# Designing a minibinder for lactoylglutathione lyase

The target is lactoylglutathione lyase from Pseudoalteromonas.

Target sequence: MQVDDIPAFVPSKDYQQSQAFYKAFGFELTTVSEKLCLCESGECGFFLQDFYQPQLANNLMLQLSVLDIDEVYSQLHKLNDFNVKHSDITQQPWGKELNLCGPAGELWQIIEFF

Starting binder sequence: HLTPRQQLRAEQRKEFEEEVKKLAKDSKNPEDIAVLEEILEDEDLMDKLFRAARYRFNSWKKSGNFSAMLQFIKNFHKIVKREEAQ

Here is the predicted structure of the unmutated complex.
């Protein structure tokens, strides 16, 4: 088996608001269809879909491995209008991390590994 | 240096553009030709189209379903133009 990619599907409650959030957060958005767009950073990406199921959204967890979590934290402080919440940075044995609850309730573990 | 993944994507990107050129050359519908030529002349638009389409492109090649490829491109173009008008 040769695998090219394993992109996750991230739900949205308000598709336009979620698109605006991920664009402001630093992803490049590419329309795929009326109800689907691709969110990319470098070689990495996920699909954002115009679809909401609370059991999906509230139980989805993704990891975002970043090179500079302090820059990410500073950027998140400026993103107040998108129905998101984030923690402070905490230090773990494996790195510095913060948690981001996205616009539909999806959880991102944002981490800079040691 | 390009990673192996970056190299694969670059090769797929070249191949994709060649198939778009073939579609433009082989099409008899003037409206379809105009869409395809606009994309071929706009590198940023071609890049966006490739990123949207690449997950489907291997299937279209394997099946020979370039009619589906054309329909995807036309729908993509329609959405992008509507977004630009807003």
């Amino acid at each position: 088996m040769q695998v090219d990619d394993i992109p996750a599907f991230v739900p949205s409650k308000d598709y336009q608001q979620s698109q605006a959030f991920y664009k402001a957060f630093g992803f490049e958005l590419t329309t795929v269809s009326e109800k689907l767009c691709l969110c990319e950073s470098g070689e990495c990406g996920f699909f954002l879909q115009d679809f909401y199921q609370p059991q999906l959204a509230n139980n989805l967890m993704l990891q975002l491995s970043v090179l500079d979590i302090d820059e990410v934290y500073s950027q998140l402080h400026k993103l107040n209008d998108f129905n998101v919440k984030h923690s402070d940075i905490t230090q773990q044995p494996w790195g510095k991390e913060l948690n981001l609850c996205g616009p539909a309730g999806e959880l991102w573990q944002i981490i800079e590994f040691f | 240096h390009l990673t192996p993944r970056q190299q694969l994507r670059a090769e797929q990107r070249k191949e994709f553009e060649e198939e778009v050129k073939k579609l433009a050359k082989d099409s008899k519908n003037p409206e379809d030709i105009a869409v395809l030529e606009e994309i071929l002349e706009d590198e940023d638009l071609m890049d966006k189209l490739f990123r949207a389409a690449r997950y489907r492109f291997n299937s279209w090649k394997k099946s020979g379903n370039f009619s589906a490829m054309l329909q995807f491109i036309k729908n993509f173009h329609k959405i992008v133009k509507r977004e630009e008008a807003q």

Nothing here is measured in a lab: every structure and outcome is a computed prediction.

## 1. Binder positions 5, 8, 48 and 76

Does changing R to T at position 5, L to E at 8, K to E at 48 and F to M at 76 weaken the interaction?

Prediction: Yes, it weakens it. These substitutions span helices 1, 3 and 4. Neither design has a reliable pose, so contacts cannot explain the decline. The start remains the running best.

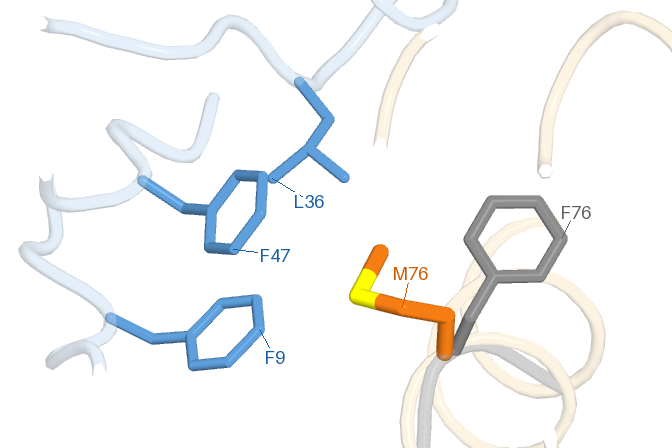
F to M at position 76 with target F9, L36 and F47, the old binder laid onto the new pose (old side chain gray, new orange, target blue). Each close-up shows one of several predicted models, with close polar atoms joined by dashes; only those that persist from model to model count as bonds in the text.

## 2. Binder positions 55 and 79

True or false: Y to S at position 55 with I to V at 79 would favor binding.

Prediction: False; it would disfavor binding. Both side chains shrink, in helices 3 and 4 respectively, but the placement stays too uncertain to show what is lost. The pair is dropped.

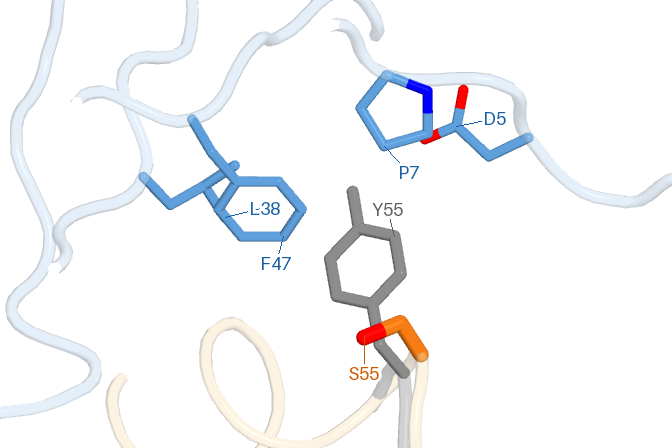
Y to S at position 55, with target D5, P7, L38 and F47.

## 3. Binder positions 9 and 72

Can you tell whether R to H at position 9 with F to D at 72 improves or worsens binding?

Prediction: Neither; it looks neutral. Helix 1 gives up a positive charge and helix 4 trades a ring for an acid, still without a dependable pose. The start stays.

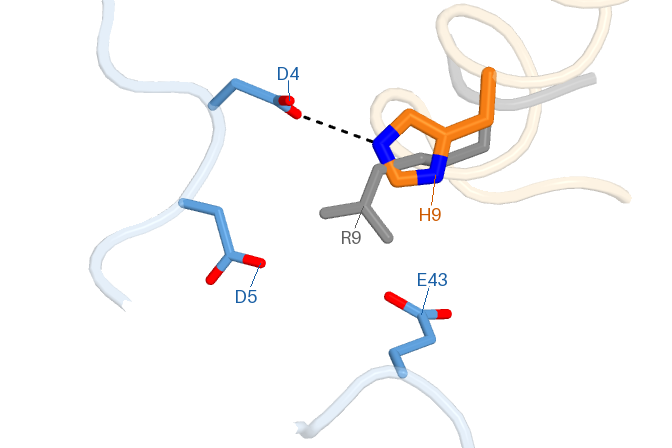
R to H at position 9, with target D4, D5 and E43.

## 4. Binder positions 8, 9, 54 and 72

Where does a candidate with L to E at position 8, R to L at 9, R to A at 54 and F to K at 72 land relative to the running best?

Prediction: Below it. Helices 1 and 3 each lose an arginine, but with the pose unresolved, no contact accounts for the result. Nothing carries forward.

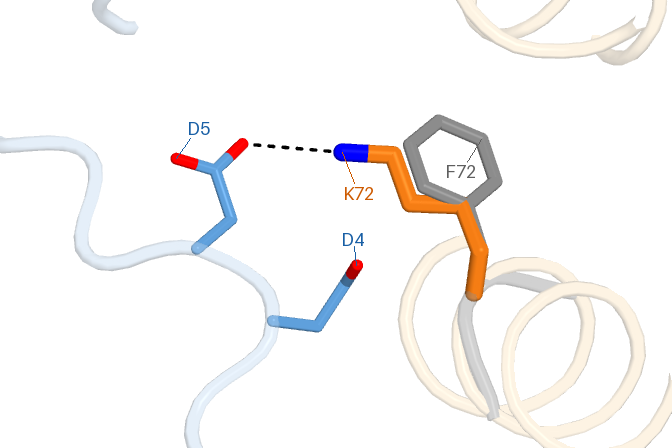
F to K at position 72 with target D4 and D5, the old binder laid onto the new pose.

## 5. Binder positions 3, 8, 9 and 41

Do T to S at position 3, L to R at 8, R to K at 9 and E to N at 41 together weaken the interaction?

Prediction: No, it tightens, and a credible pose emerges. In helix 1, K9 forms a salt bridge with target E43 and R8 grazes target V3. S3, in a loop, and N41, in helix 2, make no lasting contact. The added positive charge may suit this acidic surface, though no substitution is tested alone. All four enter the running best.

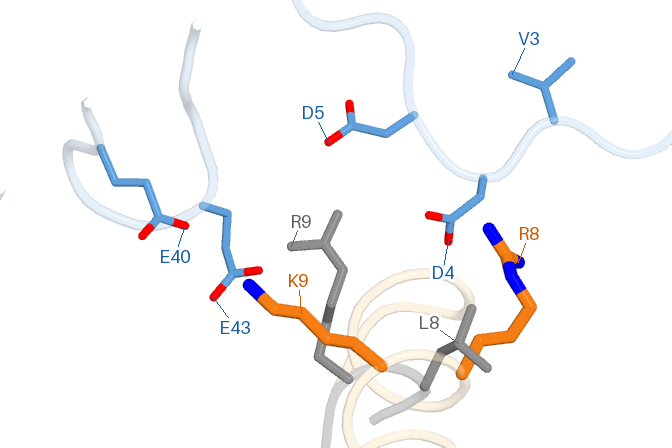
R to K at position 9 and L to R at 8, with target V3, D4, D5, E40 and E43.

## 6. Binder positions 56 and 66

True or false: R to E at position 56 with F to W at 66 would favor binding.

Prediction: True. R56 in helix 3 only brushes target V32 and L36, and neither E56 nor either ring at 66 in helix 4 holds a contact. Binder R8, however, gains a salt bridge with target D4, so the benefit may be indirect. Both are kept.

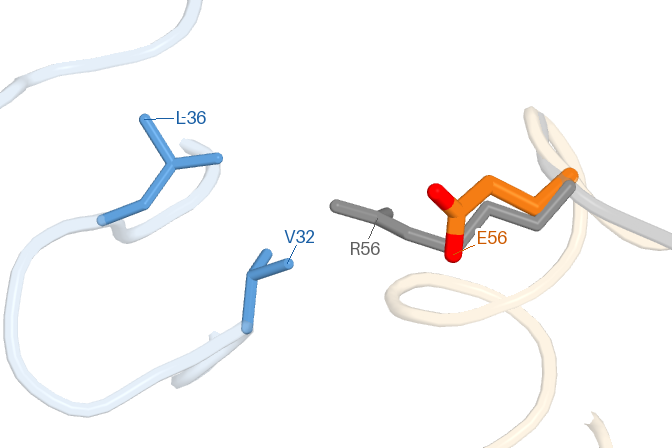
R to E at position 56, with target V32 and L36.

## 7. Binder positions 5 and 8

Does R to Y at position 5 with R to Q at 8 improve or worsen binding?

Prediction: It worsens it. Binder R5 forms salt bridges with target D5 and E43 and hydrogen bonds to the backbone of D4 and E43, while binder R8 pairs with D4. The neutral replacements only skim these residues, suggesting that the acidic loops want positive partners. Both are discarded.

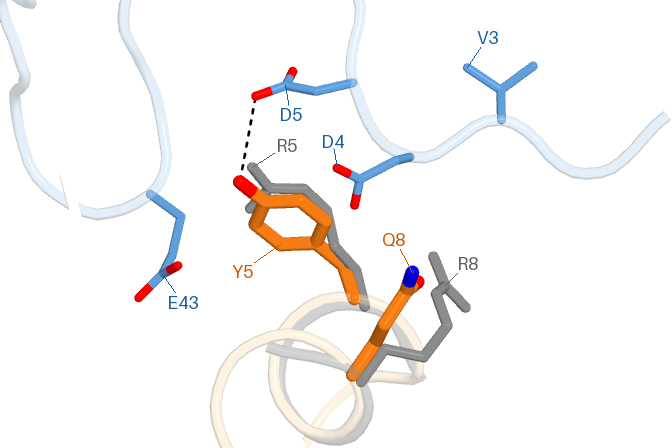
R to Y at position 5 and R to Q at 8, with target V3, D4, D5 and E43.

## 8. Binder positions 51 and 82

Where does the candidate with R to Y at position 51 and R to D at 82 land?

Prediction: Far below the running best, which stands. R51 in helix 3 forms salt bridges with target E28 and E40, and R82 in helix 4 with target E34. The candidate has no reliable pose. An acid at 82 might repel E34, but the two effects cannot be separated.

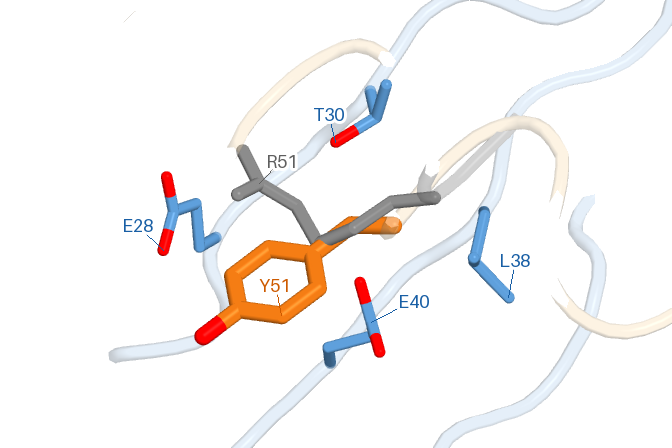
R to Y at position 51, with target E28, T30, L38 and E40.

## 9. Binder positions 5, 9, 76 and 79

Do R to K at position 5, K to R at 9, F to W at 76 and I to V at 79 weaken the interaction?

Prediction: No, it tightens. Binder F76 just reaches target T31, whereas W76, whose ring can donate a hydrogen bond, bonds to the T31 backbone and rests against V32. K9 by now only grazes target E40 and E43, while R9 forms a salt bridge with D4. K5 loses the salt bridges of R5 but keeps its bond to the target's E43 backbone, and V79 covers target T31, S33 and E34 as I79 does.

Binder S3 and Q6 also gain hydrogen bonds to target E43, and V80 settles against target T31. The four substitutions share the credit and carry forward.

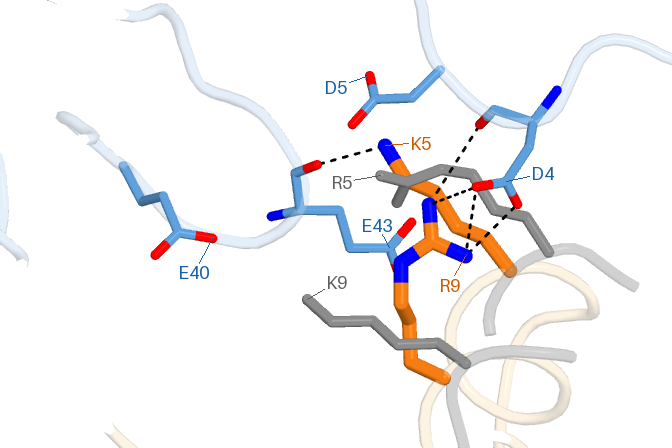
R to K at position 5 and K to R at 9, with target D4, D5, E40 and E43.

## 10. Binder positions 48 and 51

True or false: K to Q at position 48 with R to E at 51 would favor binding.

Prediction: False; it would disfavor binding. Either residue at 48 hardly reaches target T30. E51 lies against T30 but replaces the salt bridges to target E28 and E40 with a like charge near E40, a plausible cost. Binder R54 also switches from target D4 to E40. The pair is dropped.

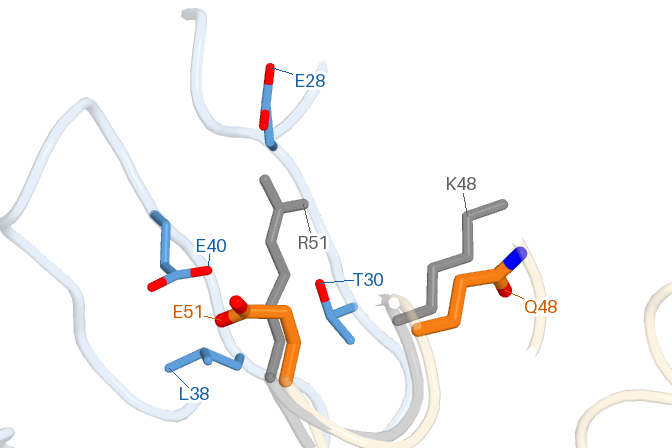
R to E at position 51 and K to Q at 48, with target E28, T30, L38 and E40.

## 11. Binder positions 51 and 54

Can you tell whether R to T at position 51 with R to A at 54 improves or worsens binding?

Prediction: It improves it. Helix 3 loses salt bridges from R51 to target E28 and E40, and from R54 to target D4 and D5. T51 fits against target T30, and A54 holds no contact. Binder K5 gains a salt bridge with target D5, although its packing on target E43 and the hydrogen bond from Q6 disappear.

Perhaps removing R54 frees D5 for K5, but the contacts do not fully explain the gain. This becomes the running best.

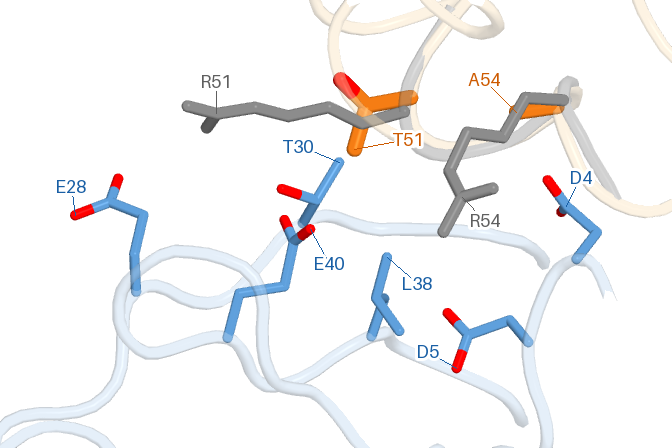
R to T at position 51 and R to A at 54, with target D4, D5, E28, T30, L38 and E40.

## 12. Binder positions 9, 55, 82 and 83

Where do R to K at position 9, Y to R at 55, R to V at 82 and E to A at 83 leave the design?

Prediction: Far below the running best, with no dependable pose. Binder Y55 hydrogen bonds to target D5 and nestles against P7, L38 and F47, a hydrophobic patch that probably suits a ring better than a charge. Also gone are the salt bridges from binder R9 and R82 to target D4 and E34, and the hydrogen bond from E83 to target T31. Any could matter, and none of the substitutions is kept.

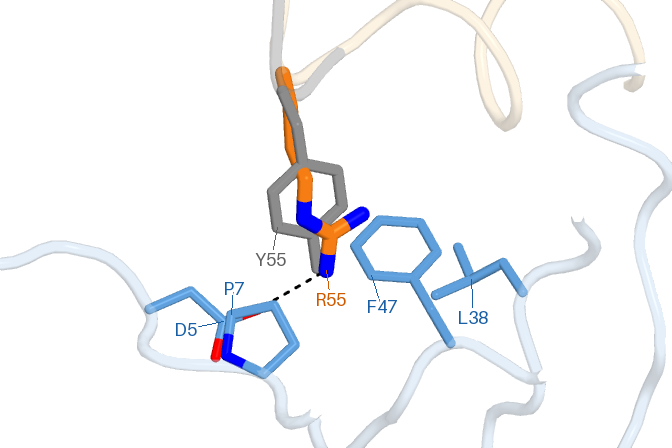
Y to R at position 55, with target D5, P7, L38 and F47.

## 13. Binder positions 3 and 8

Does S to T at position 3 with R to L at 8 weaken the interaction?

Prediction: Yes, greatly. Binder T3 preserves the hydrogen bond to target E43, but L8 cannot replace the salt bridge from R8 to target D4. Binder Q6 regains a bond to E43 while K5 loses its own. The missing charge is the likelier cause, though it is not isolated. Both are discarded.

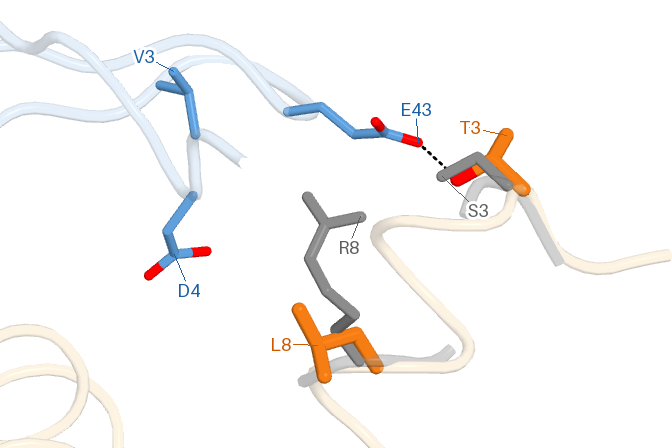
R to L at position 8 and S to T at 3, with target V3, D4 and E43.

## 14. Binder positions 6, 9, 55 and 76

True or false: Q to Y at position 6, R to N at 9, Y to M at 55 and W to L at 76 would together favor binding.

Prediction: False; they would strongly disfavor it, and the pose becomes unreliable. In the running best, which stays, Q6 leans on target E43 and R9 pairs with target D4. Y55 and W76 each combine packing with a hydrogen bond, which methionine and leucine probably cannot reproduce.

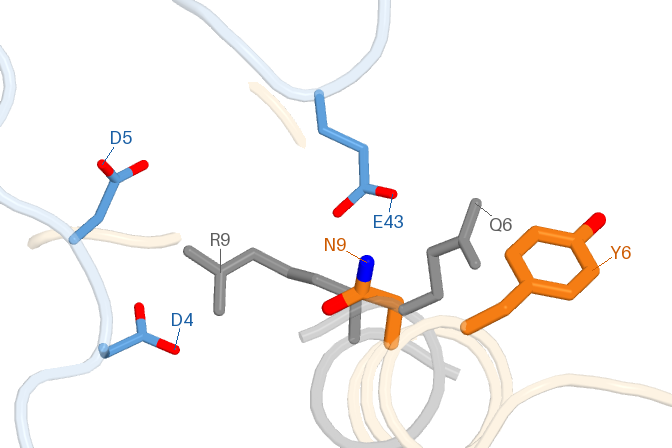
Q to Y at position 6 and R to N at 9 with target D4, D5 and E43, the candidate laid onto the earlier pose.

## 15. Binder positions 5 and 52

Does K to H at position 5 with A to S at 52 improve or worsen binding?

Prediction: It worsens it sharply, leaving no trustworthy pose. Mostly uncharged histidine may fail to replace the salt bridge from K5 to target D5. In helix 3, A52 sits against target V32, where a polar hydroxyl may be unwelcome. Neither is kept.

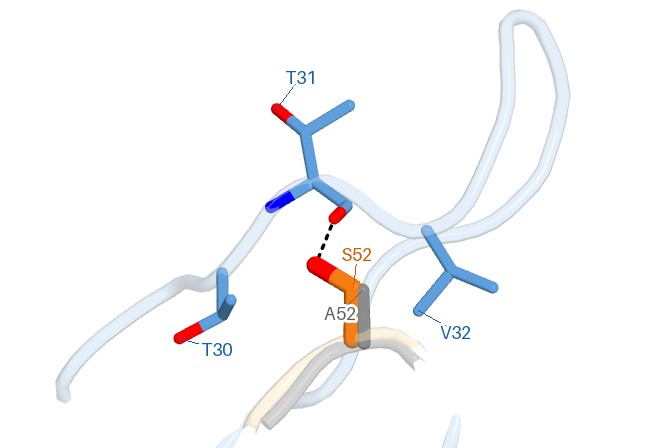
A to S at position 52, with target T30, T31 and V32.

## 16. Binder positions 5, 13, 51 and 79

Where does the candidate with K to R at position 5, R to E at 13, T to R at 51 and V to I at 79 land?

Prediction: Far below the running best. R5 retains the salt bridge to target D5 and adds a backbone bond to D4. R51 trades packing on target T30 for salt bridges with E28 and E40. I79 touches the same residues as V79, and position 13 stays out of contact. Binder V80 loses target T31, but the contacts hardly explain so large a fall. All four are dropped.

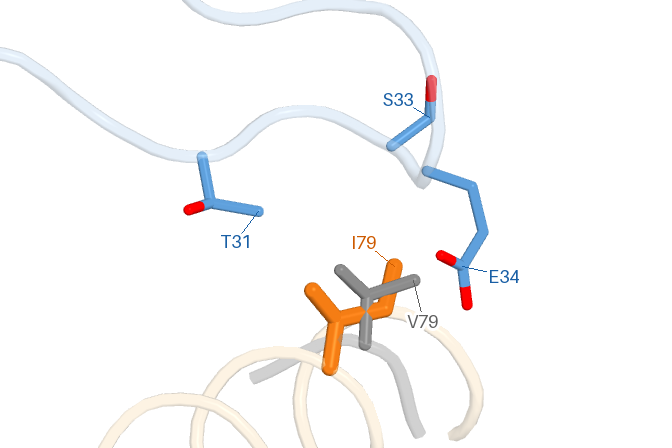
V to I at position 79, with target T31, S33 and E34.

## What this target wants

The overall best is candidate 11, predicted to bind far better than the start, with a confidently modelled interface.

Final sequence: HLSPKQQRRAEQRKEFEEEVKKLAKDSKNPEDIAVLEEILNDEDLMDKLFTAAAYEFNSWKKSGNWSAMLQFIKNWHKVVKREEAQ

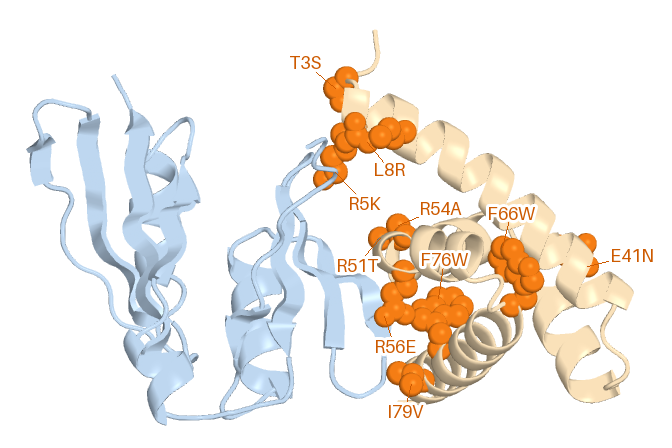
The final complex, target pale blue and binder pale orange, with side chains that differ from the start as orange spheres.

The predictions favor positive side chains facing the target's acidic loops: binder K5 at D5, R8 and R9 at D4, and R82 at E34. Polar binder residues S3 and Q6 meet target E43.

They also favor rings that both pack and hydrogen bond, with binder Y55 on target D5, P7, L38 and F47, and W76 on target T31 and V32. Along that strand, target residues 30 to 33 take compact binder side chains (T51, A52, V79 and V80), joined by F72 against V32 and a hydrogen bond from E83 to T31.

The predictions argue against removing the charges at binder positions 5 and 8, replacing Y55 or W76, or placing acids opposite target E34 and E40. Extra salt bridges are no guarantee, since the best design does without R51 and R54. Because every candidate combines substitutions, each single-position preference remains an inference.